# Substitutions in a nanobody against a Bacteroidota response regulator

The starting design is a nanobody that sits against a largely helical face of its target, a response regulator from Bacteroidota.

Target: MKQILVVDDEKLVREGIQEALADEGYAVYTASNGNEAIKALQVFVPDVIITDIIMPEADGIEVLLHAKKLQPKPRIIAISGGGRISANDHLATARKLGADVILTKPFSIETLLEAIEKQ

Starting nanobody: QVQLVESGGGSVQPGESLRLSCQASGRGFSDYAMAWYRQAPGKQRELVARIGSGGRIKYGDSAWGRFTISRDNTRNTVYLQMTSLNVEDTAVYYCNGKYTQFGPGIERESYWGRGTQVTVSS

In silico complex, binder last:
């Protein structure tokens, strides 16, 4: 069973993703901020990290930097706020932050599952 | 405010087939993942089949190989084609719809129909 950590300070997004992925058979853990996420990563290494990168602080960046050092390295899916980043900017941002995939809000469960399951 | 109405249930003999339909009313049917669940007397409700807004399908263990879920977004309808029915398939079958988008202020709305009875008896 793949283990997934979802990091997002917006309760509706965090809990919505958790419920949807649990319905798909994933073991889902959550954190409401970067500090919670980093603390969780000190005690387990998920297969996938889904984290919001557009937060008031640099919490999302700190989560990505920490995740890059894990062994084995988890797949990193970064979520960005809707409409502010073009497709080319998405790719550049993903590479800069070390994310494997970037998704913009709003996004669908189908898009998220593709991001989780593709390399 | 989505309303779901199931139909197509009834009594059949083992080995026969039924096709269930679930008609949705309201806007945005194409943005909902649709599913069939069933509940036999004395048992917990279980997933039979789910079809996502993008067409991704997942079958529950009880349905594998015998049931087919499909949807028609132009008619706001989801179907469950059931074949090779047996007595253990006797249950109330429920249609479910769940909103598939995530984002700021978006609640993951979930709606249930009232169910349609399927009875398989020899």
């Amino acid at each position: 069973m793949k283990q997934i950590l979802v990091v997002d300070d917006e309760k509706l997004v965090r809990e919505g993703i958790q419920e949807a992925l649990a319905d798909e058979g994933y073991a889902v853990y959550t954190a409401s901020n970067g500090n919670e996420a980093i603390k969780a990563l000190q005690v387990f290494v998920p297969d996938v990290i889904i984290t919001d990168i557009i937060m008031p602080e640099a919490d999302g960046i700190e989560v990505l930097l920490h995740a890059k050092k894990l062994q084995p390295k988890p797949r990193i899916i970064a979520i960005s706020g809707g409409g502010r980043i073009s497709a080319n900017d998405h790719l550049a941002t993903a590479r800069k932050l070390g994310a494997d995939v970037i998704l913009t809000k709003p996004f669908s469960i189908e898009t998220l599952l593709e991001a989780i399951e593709k390399q | 405010q989505v309303q779901l109405v199931e139909s197509g249930g009834g009594s059949v003999q083992p080995g026969e087939s039924l096709r269930l339909s679930c008609q949705a009313s309201g806007r945005g049917f194409s943005d909902y993942a649709m599913a069939w669940y069933r509940q036999a007397p004395g048992k917990q409700r279980e997933l039979v089949a789910r079809i996502g807004s993008g067409g991704r399908i997942k079958y529950g263990d009880s349905a594998w190989g015998r049931f087919t879920i499909s949807r028609d977004n132009t008619r706001n309808t989801v179907y469950l084609q059931m074949t090779s029915l047996n007595v253990e398939d006797t249950a109330v079958y429920y249609c479910n719809g769940k909103y598939t988008q995530f984002g700021p202020g978006i609640e993951r709305e979930s709606y249930w129909g009232r169910g349609t009875q399927v009875t398989v008896s020899s």

All structures and effects here come from a prediction model, and real binding may differ. Residues are numbered sequentially along each chain, not by an antibody scheme.

In the binder's CDR3, F102 lies among target G16, I17, A20, F107, S108 and I109. The backbones of binder T100 and F102 hydrogen-bond to those of target I109 and F107. Around this center, binder K98 and R108 form salt bridges with target E19, while R56 in CDR2 pairs with target E117.

## F102→I

What does F102→I do at the center of the interface?

It is predicted to be strongly beneficial, and the variant becomes the current lead. Isoleucine keeps the backbone bond and the contacts with target G16, I17, F107 and I109, leaving A20 and S108 but reaching V13. A compact, branched side chain may fit this nonpolar patch better than a ring.

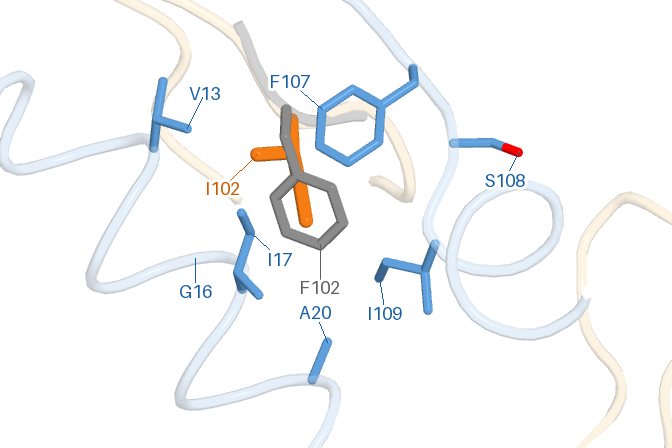
F102→I, with the old side chain gray, the new one orange, and target residues including V13, I17 and F107 blue. Dashes in these pictures mark polar contacts in a single prediction; the text counts only contacts that most of the models share.

## R56→H + G105→S + R108→D

How does the lead respond to R56→H + G105→S + R108→D?

The modelled interaction gets much weaker. Binder H56 loses the arginine's salt bridges to target E24 and E117, binder D108 loses the one to E19, and the nanobody shifts. Binder position 105 stays peripheral. Removing positive charges from beside an acidic surface is a likely cause.

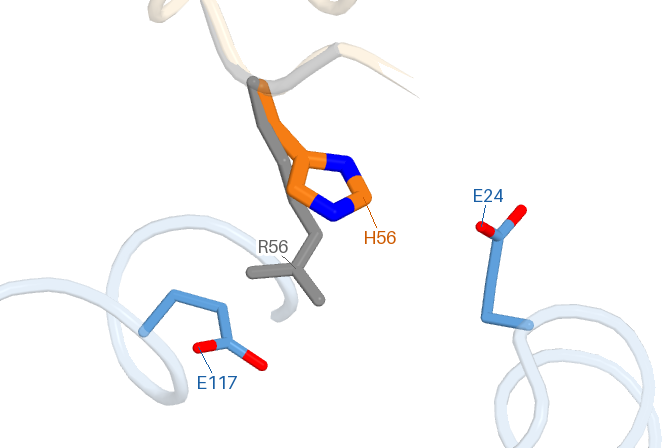
R56→H near target E24 and E117, with the old binder laid onto the new pose.

## R50→M + G103→S + E107→K

What follows from R50→M + G103→S + E107→K?

The set is computed to be highly unfavorable. Binder R50 grazes target D23 and E24, whereas methionine finds no stable partner. Binder S103 and K107 keep their predecessors' contacts, and binder K98 switches from target E19 to D23. The lost charge at 50 may matter, but the contacts do not clearly explain so large an effect.

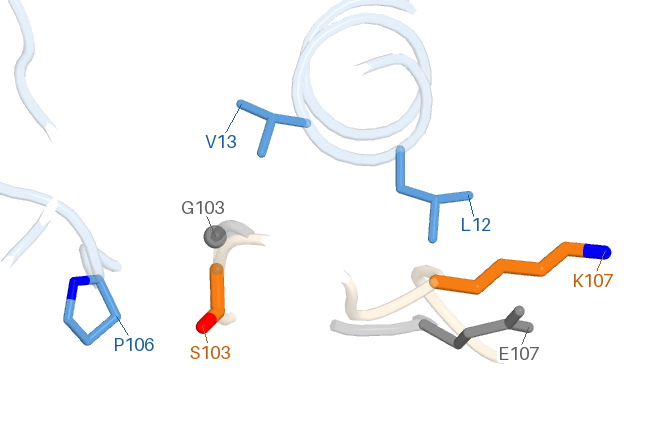
G103→S + E107→K with target L12, V13 and P106.

## I102→L + G105→W

How does I102→L + G105→W compare with the lead?

It is predicted to be deleterious. Leucine retains most of isoleucine's contacts but misses target V13, and the tryptophan only brushes target L12. Shape at 102 may matter as well as hydrophobicity, although neither substitution is tested alone.

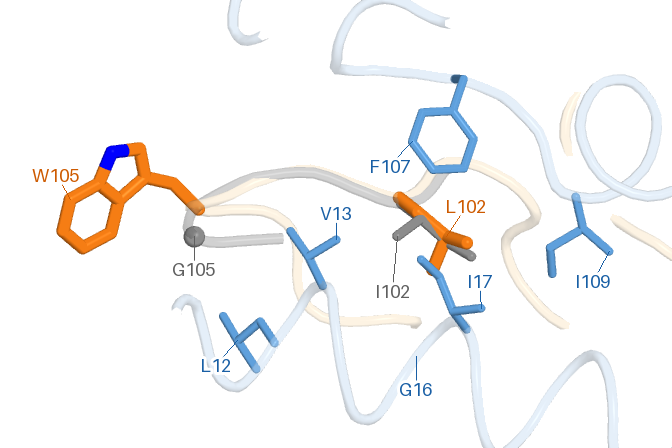
I102→L + G105→W with target residues including L12, V13 and I17.

## K98→N + I102→Y

What happens with K98→N + I102→Y?

This pair makes the modelled interaction far weaker. Asparagine gives up the salt bridge to target E19. Tyrosine keeps isoleucine's partners and hydrogen-bonds to the backbone of target G16, but contacts elsewhere with target K105, S108 and L113 are lost as others form. The missing charge, the bulkier ring or both could be responsible.

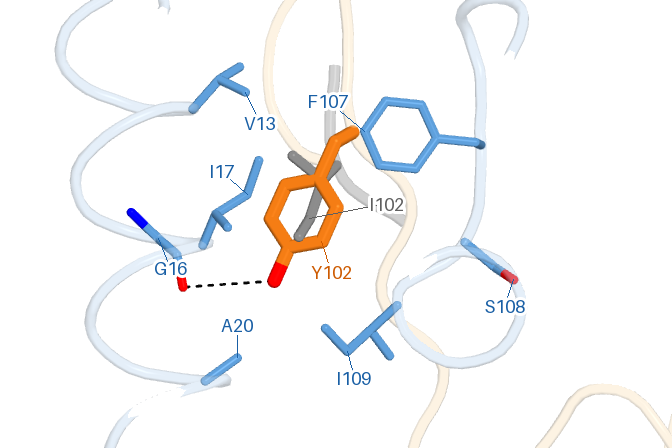
I102→Y among target residues including G16, I17 and F107.

## Y99→L + T100→I + P104→K

What is the effect of Y99→L + T100→I + P104→K in CDR3?

It is computed to be favorable, and all three substitutions join the current lead. Binder I100 keeps the backbone bond to target I109 and adds side-chain packing against it, a plausible source of the gain. Binder L99 and K104 hardly meet the target. Elsewhere, binder D31 gains a hydrogen bond to target S108, while the bridge from binder K98 to target E19 disappears.

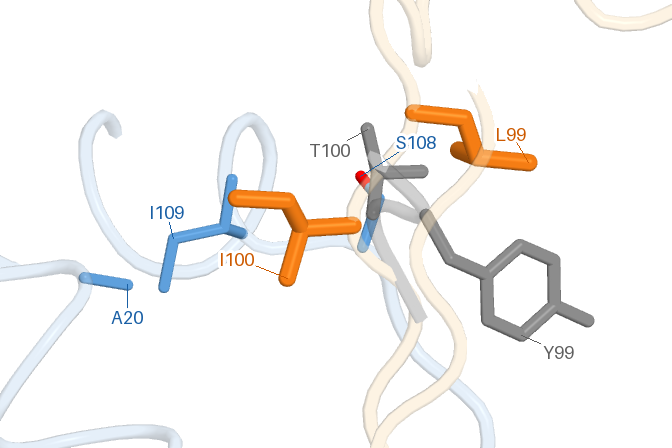
T100→I + Y99→L with target A20, S108 and I109.

## G52→Y

What does adding a side chain through G52→Y do?

The substitution is predicted to be strongly deleterious. Where glycine makes little contact, tyrosine rests against target E24, E110 and L113 and hydrogen-bonds to E24. However, binder D31 loses target S108, and binder R56 loses its bond to the E24 backbone. The ring appears to make its contacts at the expense of existing ones.

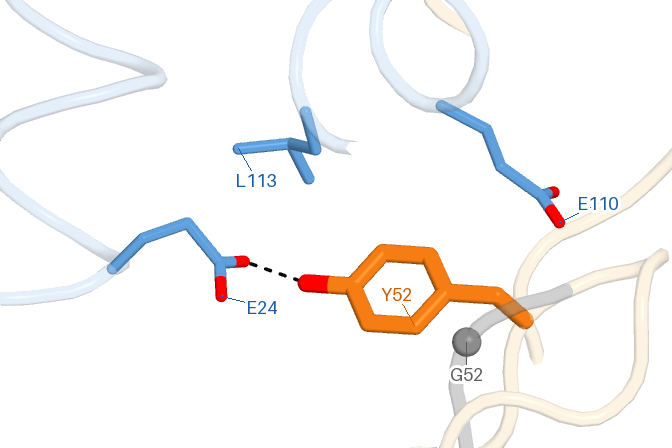
G52→Y with target E24, E110 and L113.

## Y32→R + L99→V

How does Y32→R + L99→V fare?

The modelled interaction gets weaker. Arginine, like tyrosine, only skims target E110, and valine loses leucine's faint contact with target S108. Binder Q101 also comes away from target P106. These small changes leave the cause unclear.

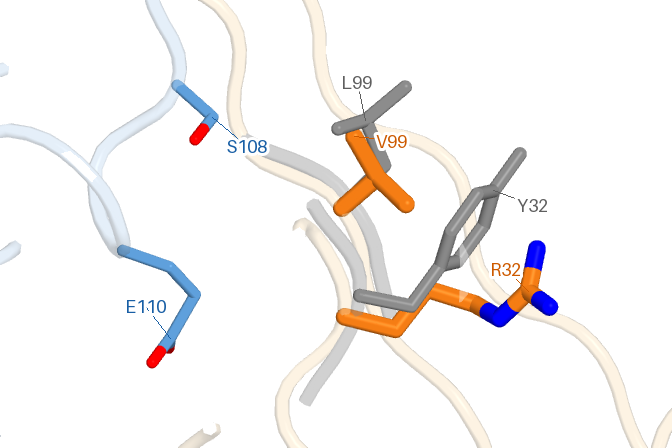
Y32→R + L99→V with target S108 and E110.

## A33→P + R108→Q

What comes of A33→P + R108→Q?

The variant is computed to be very unfavorable. Proline lies more closely against target E110 than alanine does, but neutral glutamine cannot keep the salt bridge to target E19. Hydrogen bonds from binder D31 and S53 also go. The lost charge probably contributes, and proline may disturb CDR1.

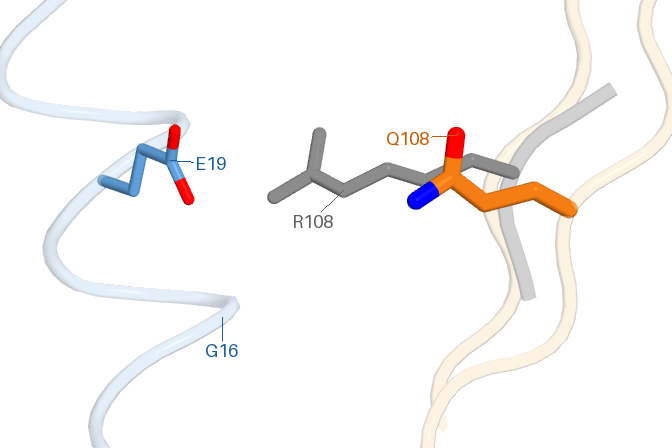
R108→Q with target G16 and E19.

## D31→H

Does D31→H alone change anything?

Yes, it is predicted to be highly deleterious. Aspartate sits against target S108 and hydrogen-bonds to it, while histidine scarcely touches it. This suggests that a small hydrogen-bond acceptor suits the spot.

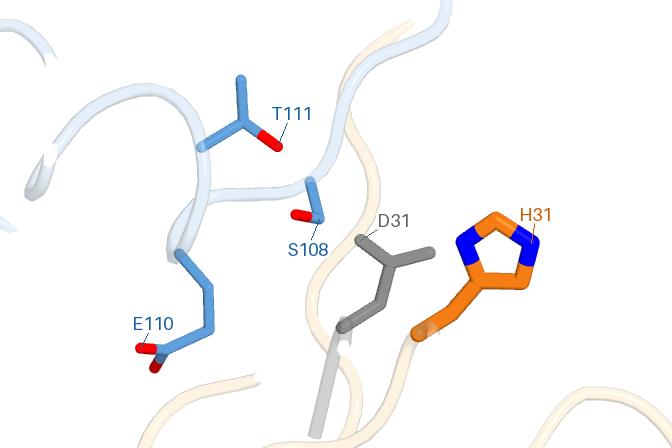
D31→H with target S108, E110 and T111.

## R108→G

What about R108→G on its own?

The modelled interaction becomes much weaker, and the nanobody can no longer be placed reliably. Glycine has no side chain to replace arginine's salt bridge with target E19, and it may loosen CDR3. Together with the aspartate and glutamine variants, this points to an important charge pair.

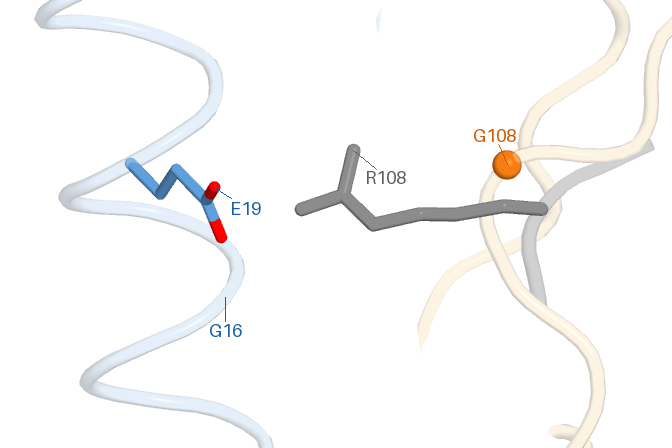
R108→G near target G16 and E19, with the variant laid onto the earlier design's pose.

## S30→L + D31→T + S53→A

Where does S30→L + D31→T + S53→A leave the design?

The combination is computed to be unfavorable. Binder L30 stays marginal, and A53 keeps serine's contacts with target E110. Threonine still touches target S108 but lacks aspartate's hydrogen bond, the likeliest cost.

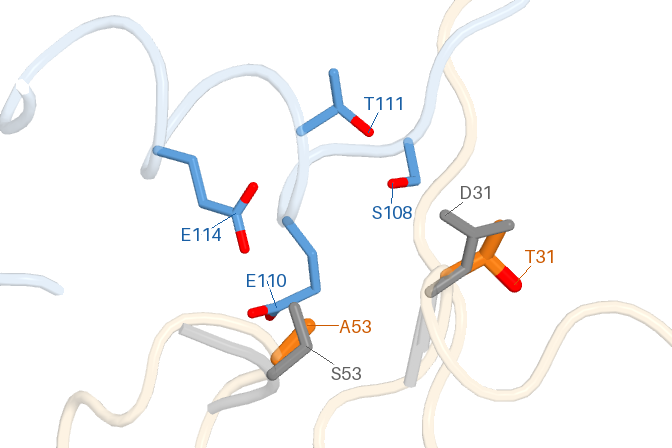
D31→T + S53→A with target S108, E110, T111 and E114.

## S30→P + I100→S

How does the interface take S30→P + I100→S?

A strongly deleterious effect is predicted. Serine keeps the backbone bond to target I109 but loses the nonpolar packing, and proline makes no lasting contact. The nanobody moves, parting binder D31 from target S108. This fits a preference for a hydrophobic residue at 100, though proline may share the blame.

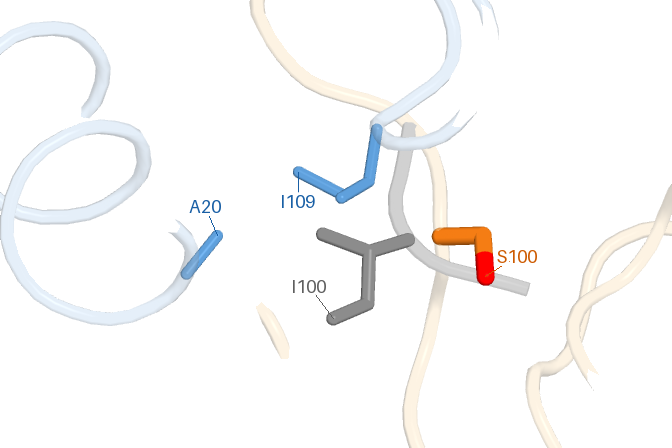
I100→S with target A20 and I109.

## A33→K + I106→V

What does A33→K + I106→V bring?

The modelled interaction gets stronger, making this variant the current lead. Alanine hardly reaches target E110, but lysine forms salt bridges with both E24 and E110, and binder R50 gains one with target D23. Valine loosens the contact with target V13 and G16, so the added charge is the more likely benefit.

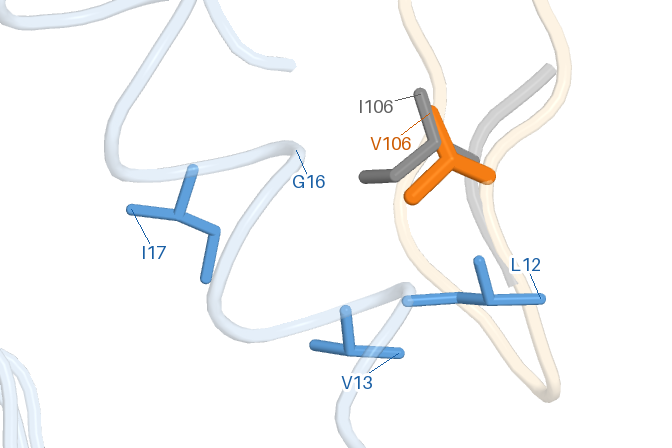
I106→V with target L12, V13, G16 and I17.

## L99→D

What results from L99→D?

It is computed to be highly unfavorable, so the lead stands. Neither side chain makes much contact, yet the nanobody shifts. Binder D31 loses target S108 and binder K33 loses target E24, although binder K98 regains target E19. The effect seems indirect, perhaps through the shape of CDR3.

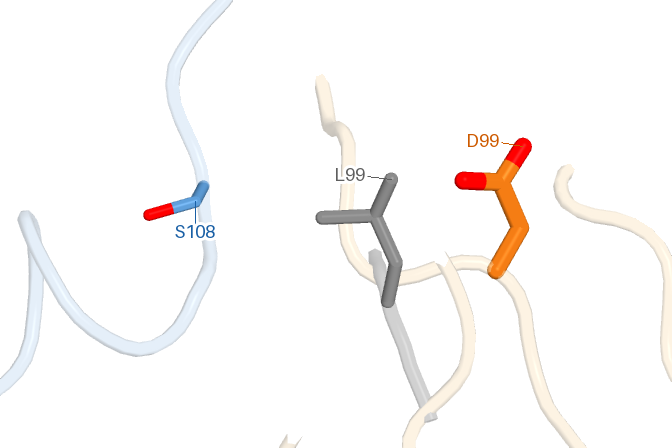
L99→D with target S108.

## The final design and what the target wants

The best design carries F102→I, Y99→L + T100→I + P104→K, and A33→K + I106→V. Its modelled interaction is much stronger than that of the starting design.

Final nanobody: QVQLVESGGGSVQPGESLRLSCQASGRGFSDYKMAWYRQAPGKQRELVARIGSGGRIKYGDSAWGRFTISRDNTRNTVYLQMTSLNVEDTAVYYCNGKLIQIGKGVERESYWGRGTQVTVSS

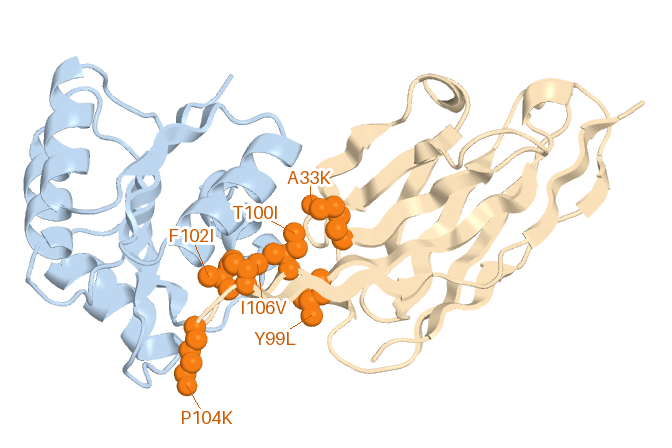
The final complex, with the target pale blue, the binder pale orange, and side chains that differ from the start as orange spheres.

The predictions favor a branched, hydrophobic center. Binder I102 lies among target V13, I17, F107 and I109, binder I100 rests against target I109, and both make backbone hydrogen bonds. Around it they favor positive side chains that reach the target's acids: binder R108 to E19, K33 to E24 and E110, R50 to D23 and E24, and R56 to E24 and E117. At binder position 31 they favor aspartate, which hydrogen-bonds to target S108.

On the binder, single substitutions argue against phenylalanine at 102, tyrosine at 52, histidine at 31, aspartate at 99 and glycine at 108. Less directly, the combined variants argue against a small polar residue at 100 and against removing the arginines at 50 and 56.